# Redesigning a minibinder against holo-[acyl-carrier-protein] synthase

The surface this binder covers on holo-[acyl-carrier-protein] synthase is mostly β-strand, with hydrophobic and charged side chains bordered by loops and short stretches of helix. The starting minibinder laid two helices and an N-terminal tail across it.

Target sequence: MSIIGIGCDIIDLNRLNNVFKKFGKKFLKKILSKNELNEFLKTKNKINFIGKRFVIKEAASKSIGTGFQNGINFKSFELSHDKYGKPNIIFLKKAKKIFNKLKIKYVHVSITDEKKYIFAVIIIER

Starting binder, 63 residues: MFIFVDLDDVDEVLEYDKKLFFKLFKKFFKKNKKGDEEDEKSFKKIYKNFIEFVKKILKRYSN

Here is the predicted structure of the unmutated complex.
Amino acid sequence: MSIIGIGCDIIDLNRLNNVFKKFGKKFLKKILSKNELNEFLKTKNKINFIGKRFVIKEAASKSIGTGFQNGINFKSFELSHDKYGKPNIIFLKKAKKIFNKLKIKYVHVSITDEKKYIFAVIIIER
Amino acid sequence: MFIFVDLDDVDEVLEYDKKLFFKLFKKFFKKNKKGDEEDEKSFKKIYKNFIEFVKKILKRYSN
Repeated sequence: MSIIGIGCDIIDLNRLNNVFKKFGKKFLKKILSKNELNEFLKTKNKINFIGKRFVIKEAASKSIGTGFQNGINFKSFELSHDKYGKPNIIFLKKAKKIFNKLKIKYVHVSITDEKKYIFAVIIIER
Repeated sequence: MFIFVDLDDVDEVLEYDKKLFFKLFKKFFKKNKKGDEEDEKSFKKIYKNFIEFVKKILKRYSN
């Protein structure tokens, strides 16, 4: 069992809010999966919801070594939570192919929400 | 950015993670933007949580 990748990212929610105000629904559709869009409609803190998914997906793309290149984009990932509220990142489409190719066994996710900042870390193990 | 970590020494990992964390700070602030004291408090908390997270994972390799 060994760690084979680490991805991190941080975002300023004020800057994110400016982007959201400018592009609206177009921005949402770029960042959020279909399931996440449905969840977004029910969420009170809209900008925090978007920010968490933005930053975790950037972190996830870095953890597998691609970034947002070669068919990997925000919709290649989906953030979910288990029954205890623990965050879990789902690899989709091309990102899932890479996930399987790397023989990843464990994905460790940490999201820190601190005032106007959200920080995400993903650590993958084989 | 890829890190292979198969270490029993948590202190060595923490030092490497410190460098990674500072890279994220620079990216986030872009350059010499005037930070205030509240931003520094926030980053200290983020750093502490990051280190606790990493330590928890690395503890599995100590056993």

All structures and binding effects described here were computed, and none was measured in an experiment. Each round mutated the parent sequence, meaning the best design so far. Mutated residues always belong to the binder, and their contact partners to the target.

## Round 1: L7Y, L20Q, E40K

Tail residue L7 and second-helix E40 had no stable contacts, while first-helix L20 grazed C8. The modelled interface improved, and this became the parent sequence. Y7 now packed against target I3, a plausible contributor, since Q20 and K40 had no lasting partners.

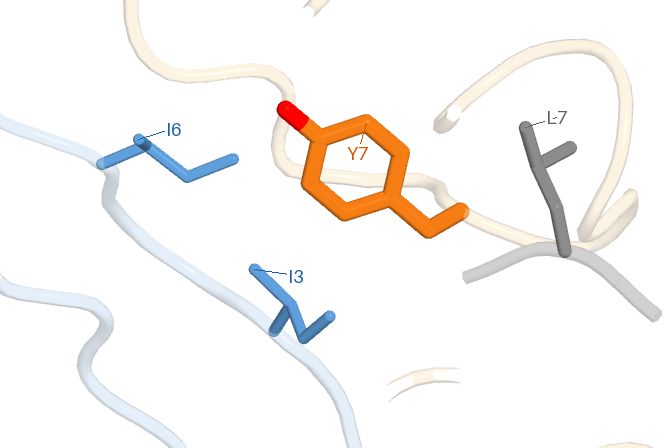
L7Y near target I3 and I6, with the old side chain gray, the new one orange and target residues blue. Throughout, dashed lines are the polar contacts of just the one model drawn; the description keeps to bonds found in a majority of the models.

## Round 2: L24Y, D36Q, F53Y

First-helix L24 covered C8, D9 and I10, loop residue D36 paired with K116, and second-helix F53 lay across H108, V109, S110, V121 and I123. Computed binding went down. No reliable complex emerged, leaving the cause uncertain.

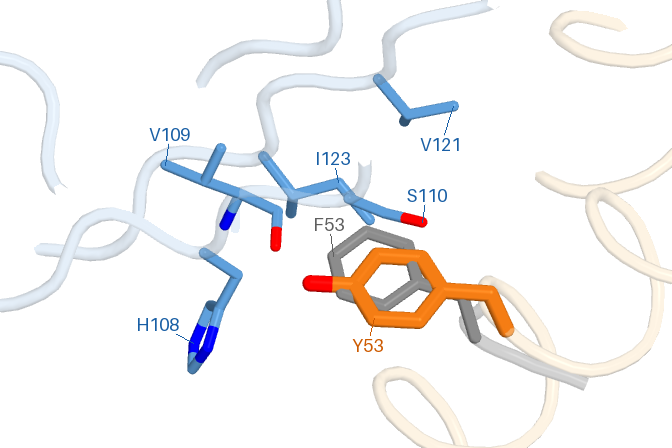
F53Y with target H108, V109, S110, V121 and I123.

## Round 3: F28E, E38K, F43L

From separate helices, F28 and F43 both touched I10 and Y117, while E38 paired with K115 and K116. The mutations were predicted to weaken binding. E28 sat near target D9, suggesting repulsion, K38 formed no salt bridges, and L43 lost I10.

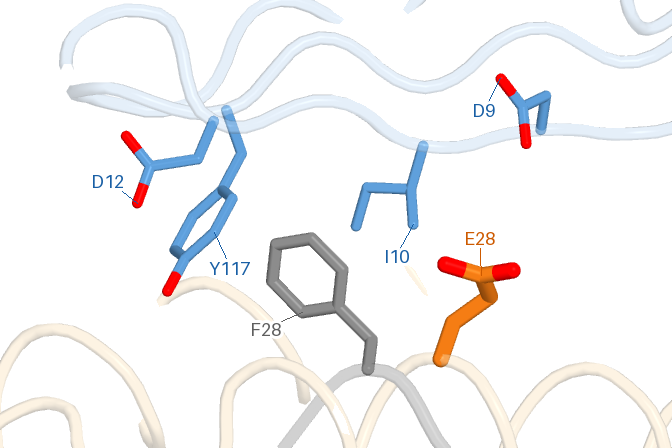
F28E with target D9, I10, D12 and Y117.

## Round 4: L24W, F43I, Y61S

L24 and F43 shared target I10, and Y61, late in the second helix, touched the target's first three residues and E125. The modelled interface deteriorated. W24 reached F119, but I43 lost contact and S61 kept only the E125 hydrogen bond, so reduced packing may have been responsible.

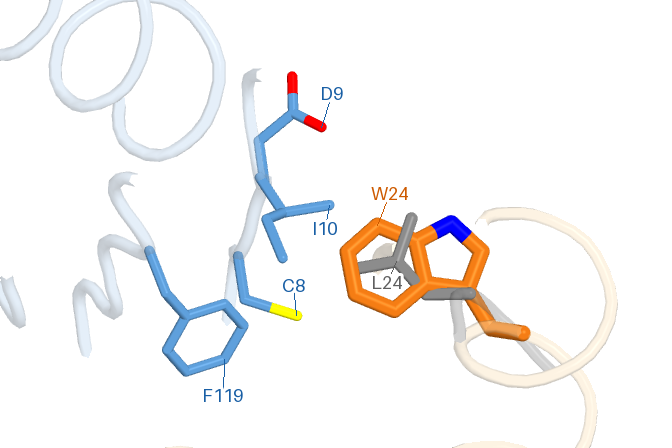
L24W with target C8, D9, I10 and F119.

## Round 5: M1Q, F53Y, R60N

Binder M1 rested on I6 and C8, F53 occupied the patch around V121, and second-helix R60 formed a salt bridge with E125. Computed binding fell sharply. The binder could not be placed reliably, so the three effects remained tangled.

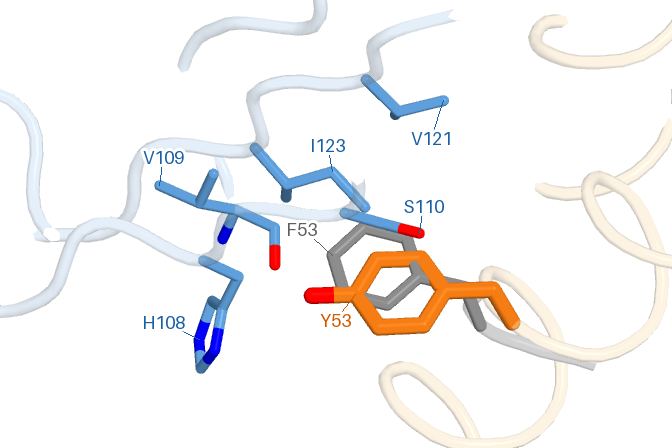
F53Y beside target H108, S110, V121 and I123.

## Round 6: L24Y, N49L, L58M

L24 covered C8 through I10; on the second helix, N49 touched T112 and L58 grazed I3. This variant was expected to be a weaker binder. Y24 traded its packing for a hydrogen bond to K62, and binder F28 lost D12 and Y117, perhaps outweighing M58's closer contact with I3.

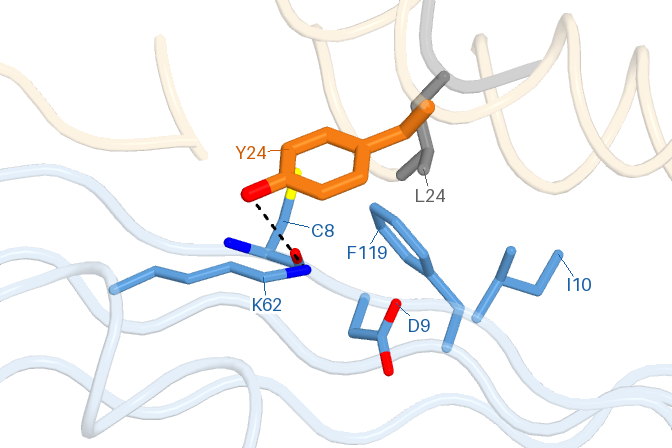
L24Y with target C8, D9, I10 and K62.

## Round 7: Y7V, F43T, N49T, F53S

Y7 touched I3, F43 touched I10 and Y117, N49 met T112, and F53 covered the V121 patch. The modelled interface deteriorated badly. No dependable binding mode remained, plausibly because removing three aromatic rings cost too much packing.

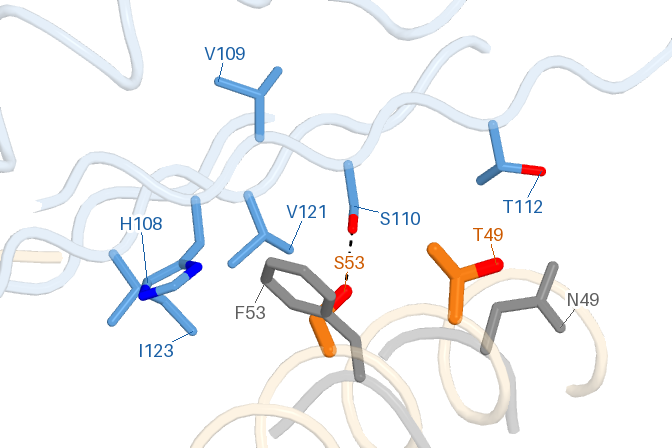
F53S and N49T with target H108, T112, V121 and I123.

## Round 8: L24V, K31E, E38D, S42A

L24 covered C8 through I10, K31 grazed R15, E38 paired with K115 and K116, and S42 hydrogen-bonded to E114. Computed binding went up, and all four were kept. V24 retained C8 and D9, A42 met K115, and the tail gained a backbone hydrogen bond to target I4. Neither new acid had a stable partner, though K31E may have relieved repulsion from R15.

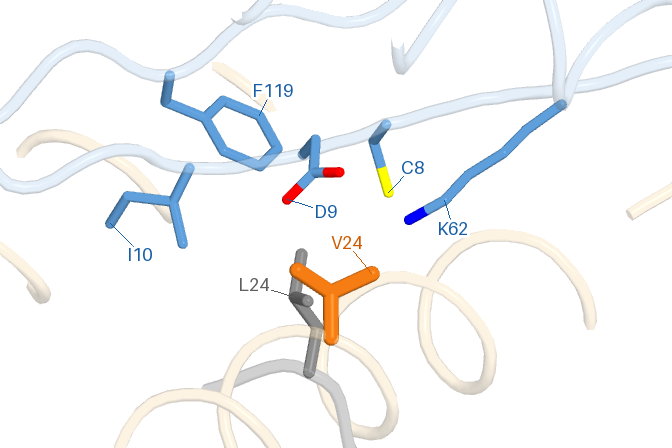
L24V with target C8, D9, I10 and F119.

## Round 9: I46E

I46, midway along the second helix, lay against E114 and F119. This mutation alone was predicted to weaken binding greatly. The complex became uncertain, probably because a negative charge had replaced hydrophobic packing beside an aromatic ring and another glutamate.

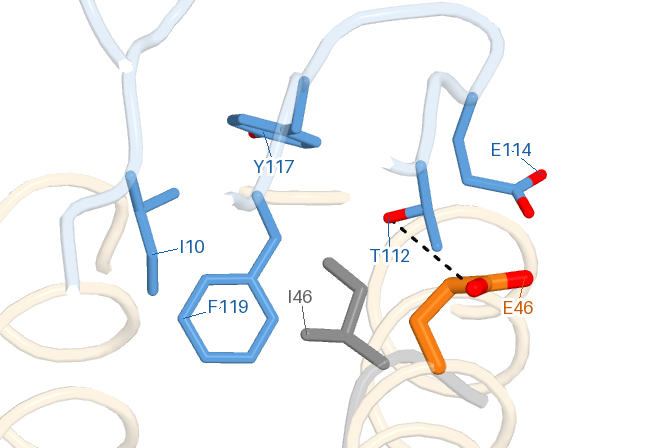
I46E with target I10, E114, Y117 and F119.

## Round 10: N32Y, K45R, R60H

Loop residue N32 hydrogen-bonded to R15, K45 leaned on E114, and R60 paired with E125. The result was expected to be a much weaker binder. R45 gained a salt bridge to E114, but Y32 lost R15 and H60 touched M1 instead of E125. Those polar losses may have dominated.

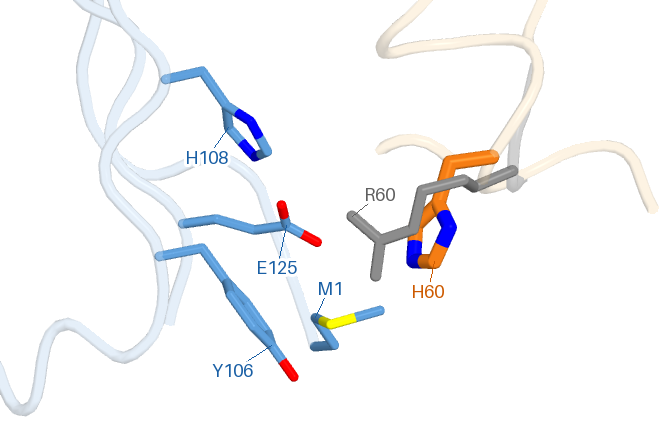
R60H with target M1, Y106, H108 and E125.

## Round 11: D17S

First-helix D17 pressed against I6. The modelled interface improved, and S17 joined the parent sequence. Serine only brushed I6, so the benefit probably came from removing a charge from a hydrophobic surface, where it would be poorly hydrated.

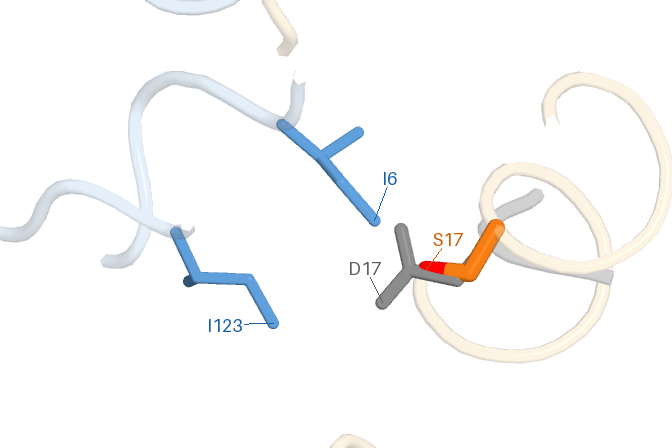
D17S with target I6 and I123.

## Round 12: F28M, G35F

F28 contacted I10, D12 and Y117, while loop residue G35 had no regular partner. Computed binding rose, and both mutations were carried forward. M28 kept I10 and Y117, and F35 grazed Y117. Flexible methionine may have fitted better, but the contacts offered no clear explanation.

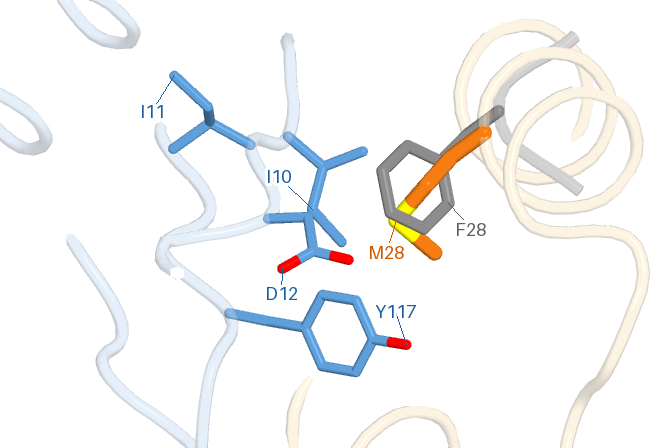
F28M with target I10, I11, D12 and Y117.

## Round 13: V10P, Y47F, F50G

First-helix V10 grazed M1, Y47 had no partner, and second-helix F50 covered I6, F119 and V121. Computed binding was essentially unchanged, so the parent sequence stayed. G50 gave up most of that packing, but binder F21 gained C8 and V121, possibly compensating.

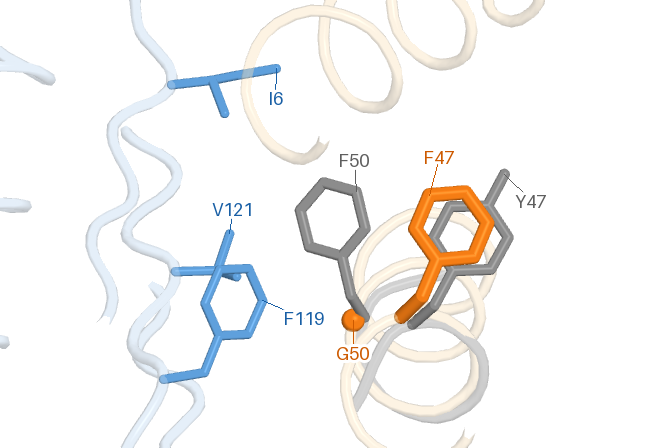
F50G and Y47F with target I6, F119 and V121.

## Round 14: Y7I, F21W, R60E

Y7 by now lacked a stable contact, first-helix F21 touched F119, and R60 paired with E125. Together the mutations were predicted to weaken binding. I7 made a backbone hydrogen bond to I3 and W21 kept F119, but E60 lost the salt bridge, making the charge reversal a likely contributor.

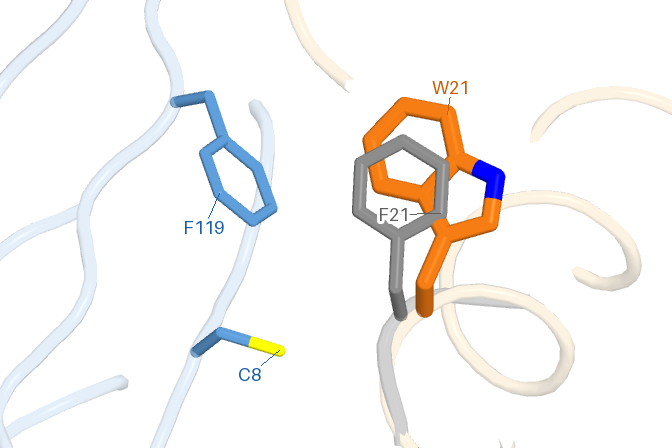
F21W with target C8 and F119.

## Round 15: F21N, V24E, F53Y

F21 lay on F119, V24 on C8 and D9, and F53 on the V121 patch. Computed binding dropped steeply, with no trustworthy arrangement of the chains. All three mutations added polarity at packing positions, and E24 may also have repelled target D9.

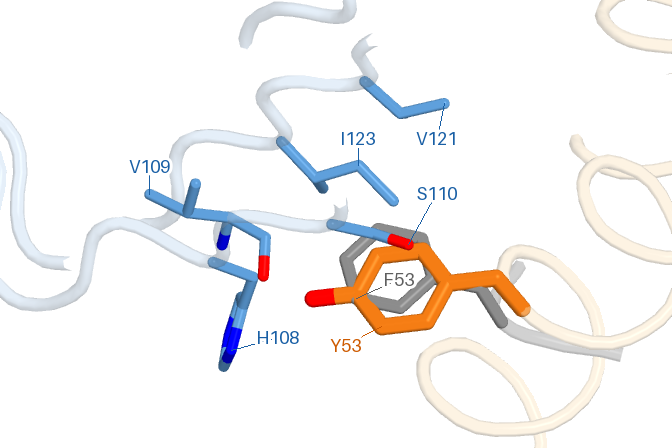
F53Y near target H108, V109, V121 and I123.

## Round 16: F2D, K27R, F50G

Tail residue F2 brushed I4 and G5, first-helix K27 had no lasting partner, and F50 covered I6, F119 and V121. This design was expected to be a stronger binder and became the parent sequence. R27 formed a salt bridge with D9 and a hydrogen bond to the I10 backbone, despite target K62 nearby. Binder F21 again spread onto C8 and V121. R27's bonds could explain the gain, although no variant isolated them.

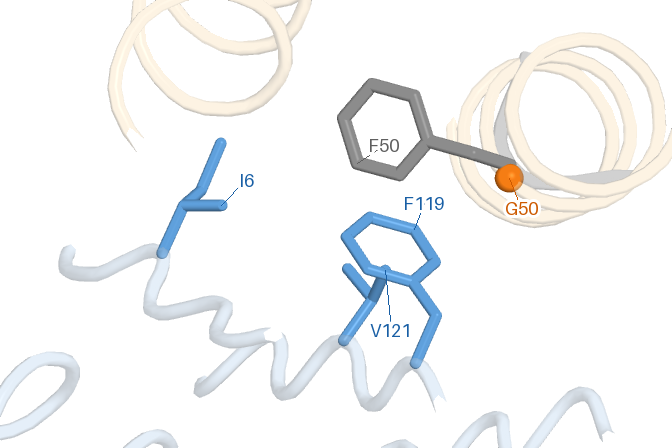
F50G with target I6, F119 and V121.

## Round 17: V10P, N49K

V10 grazed M1 and N49 rested on T112. The modelled interface held level, and neither mutation was kept. P10 packed against M1 and K49 added a salt bridge to E114, which may have barely repaid the cost of displacing water.

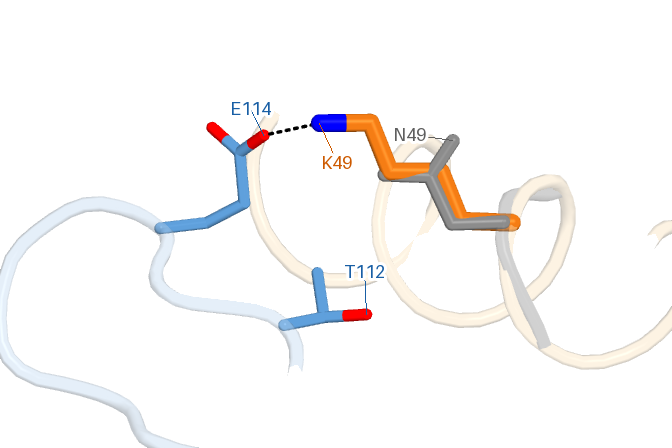
N49K with target T112 and E114.

## Round 18: V10P, I51L, R60K

V10 skimmed M1, second-helix I51 had no stable contact, and R60 paired with E125. Computed binding hardly moved, leaving the parent sequence in place. K60 preserved the salt bridge, suggesting that either positive side chain could serve.

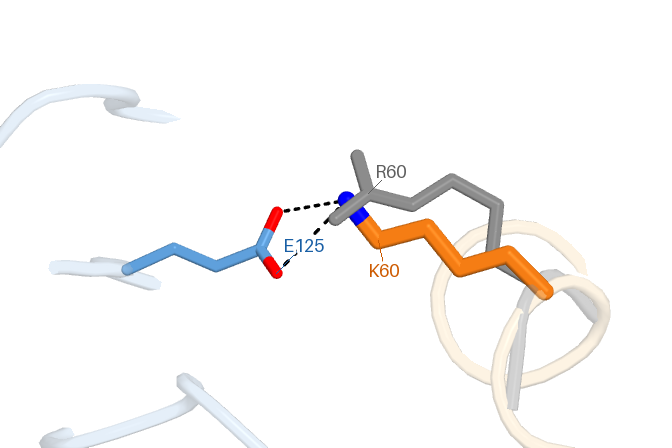
R60K with target E125.

## Round 19: V10P, F43M, N49K

V10 brushed M1, F43 touched I10 and Y117, and N49 met T112. Predicted binding stayed about the same, and the mutations were dropped. P10 and K49 repeated their earlier contacts, while M43 kept both partners, apparently reaching where leucine and isoleucine had not.

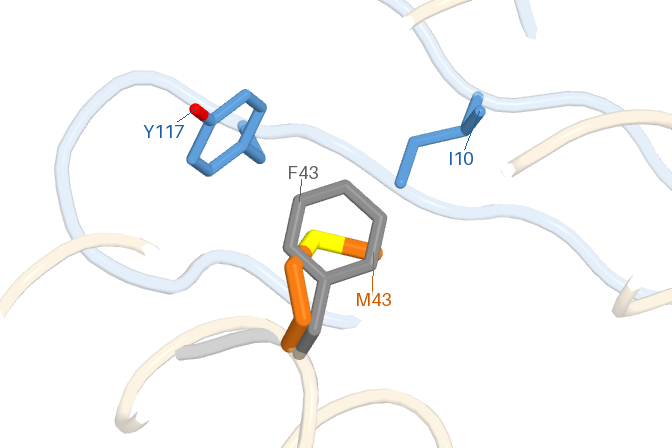
F43M with target I10 and Y117.

## The resulting design

The best design came from round 16 and was expected to be a far stronger binder than the start. It carried F2D, L7Y, D17S, L20Q, L24V, K27R, F28M, K31E, G35F, E38D, E40K, S42A and F50G.

Final sequence: MDIFVDYDDVDEVLEYSKKQFFKVFKRMFKENKKFDEDDKKAFKKIYKNGIEFVKKILKRYSN

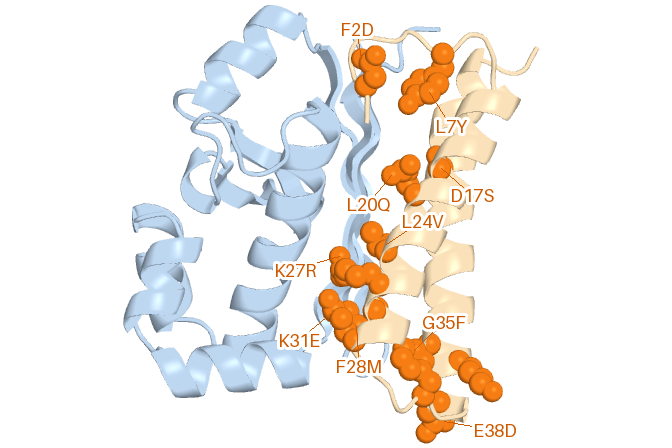
The final complex, with the target pale blue, the binder pale orange and mutated side chains as orange spheres.

## What this target wants

The predictions favored a hydrophobic center: binder F21, V24, F25, M28, F43 and I46 over target C8, I10, Y117 and F119, with binder F53 and I57 over H108 and I123. Methionine appeared acceptable at binder position 43, and position 50 could lose its ring. Around that center, they favored complementary charges: binder R27 with target D9, E31 with R15, D36 and D39 with K115, and arginine or lysine at 60 with E125.

The clearest predicted liabilities were acids against hydrophobic surface, isolated at binder positions 17 and 46. Aromatic residues at 24 and replacements of F53 also appeared only in designs with weaker computed binding, although always alongside other mutations.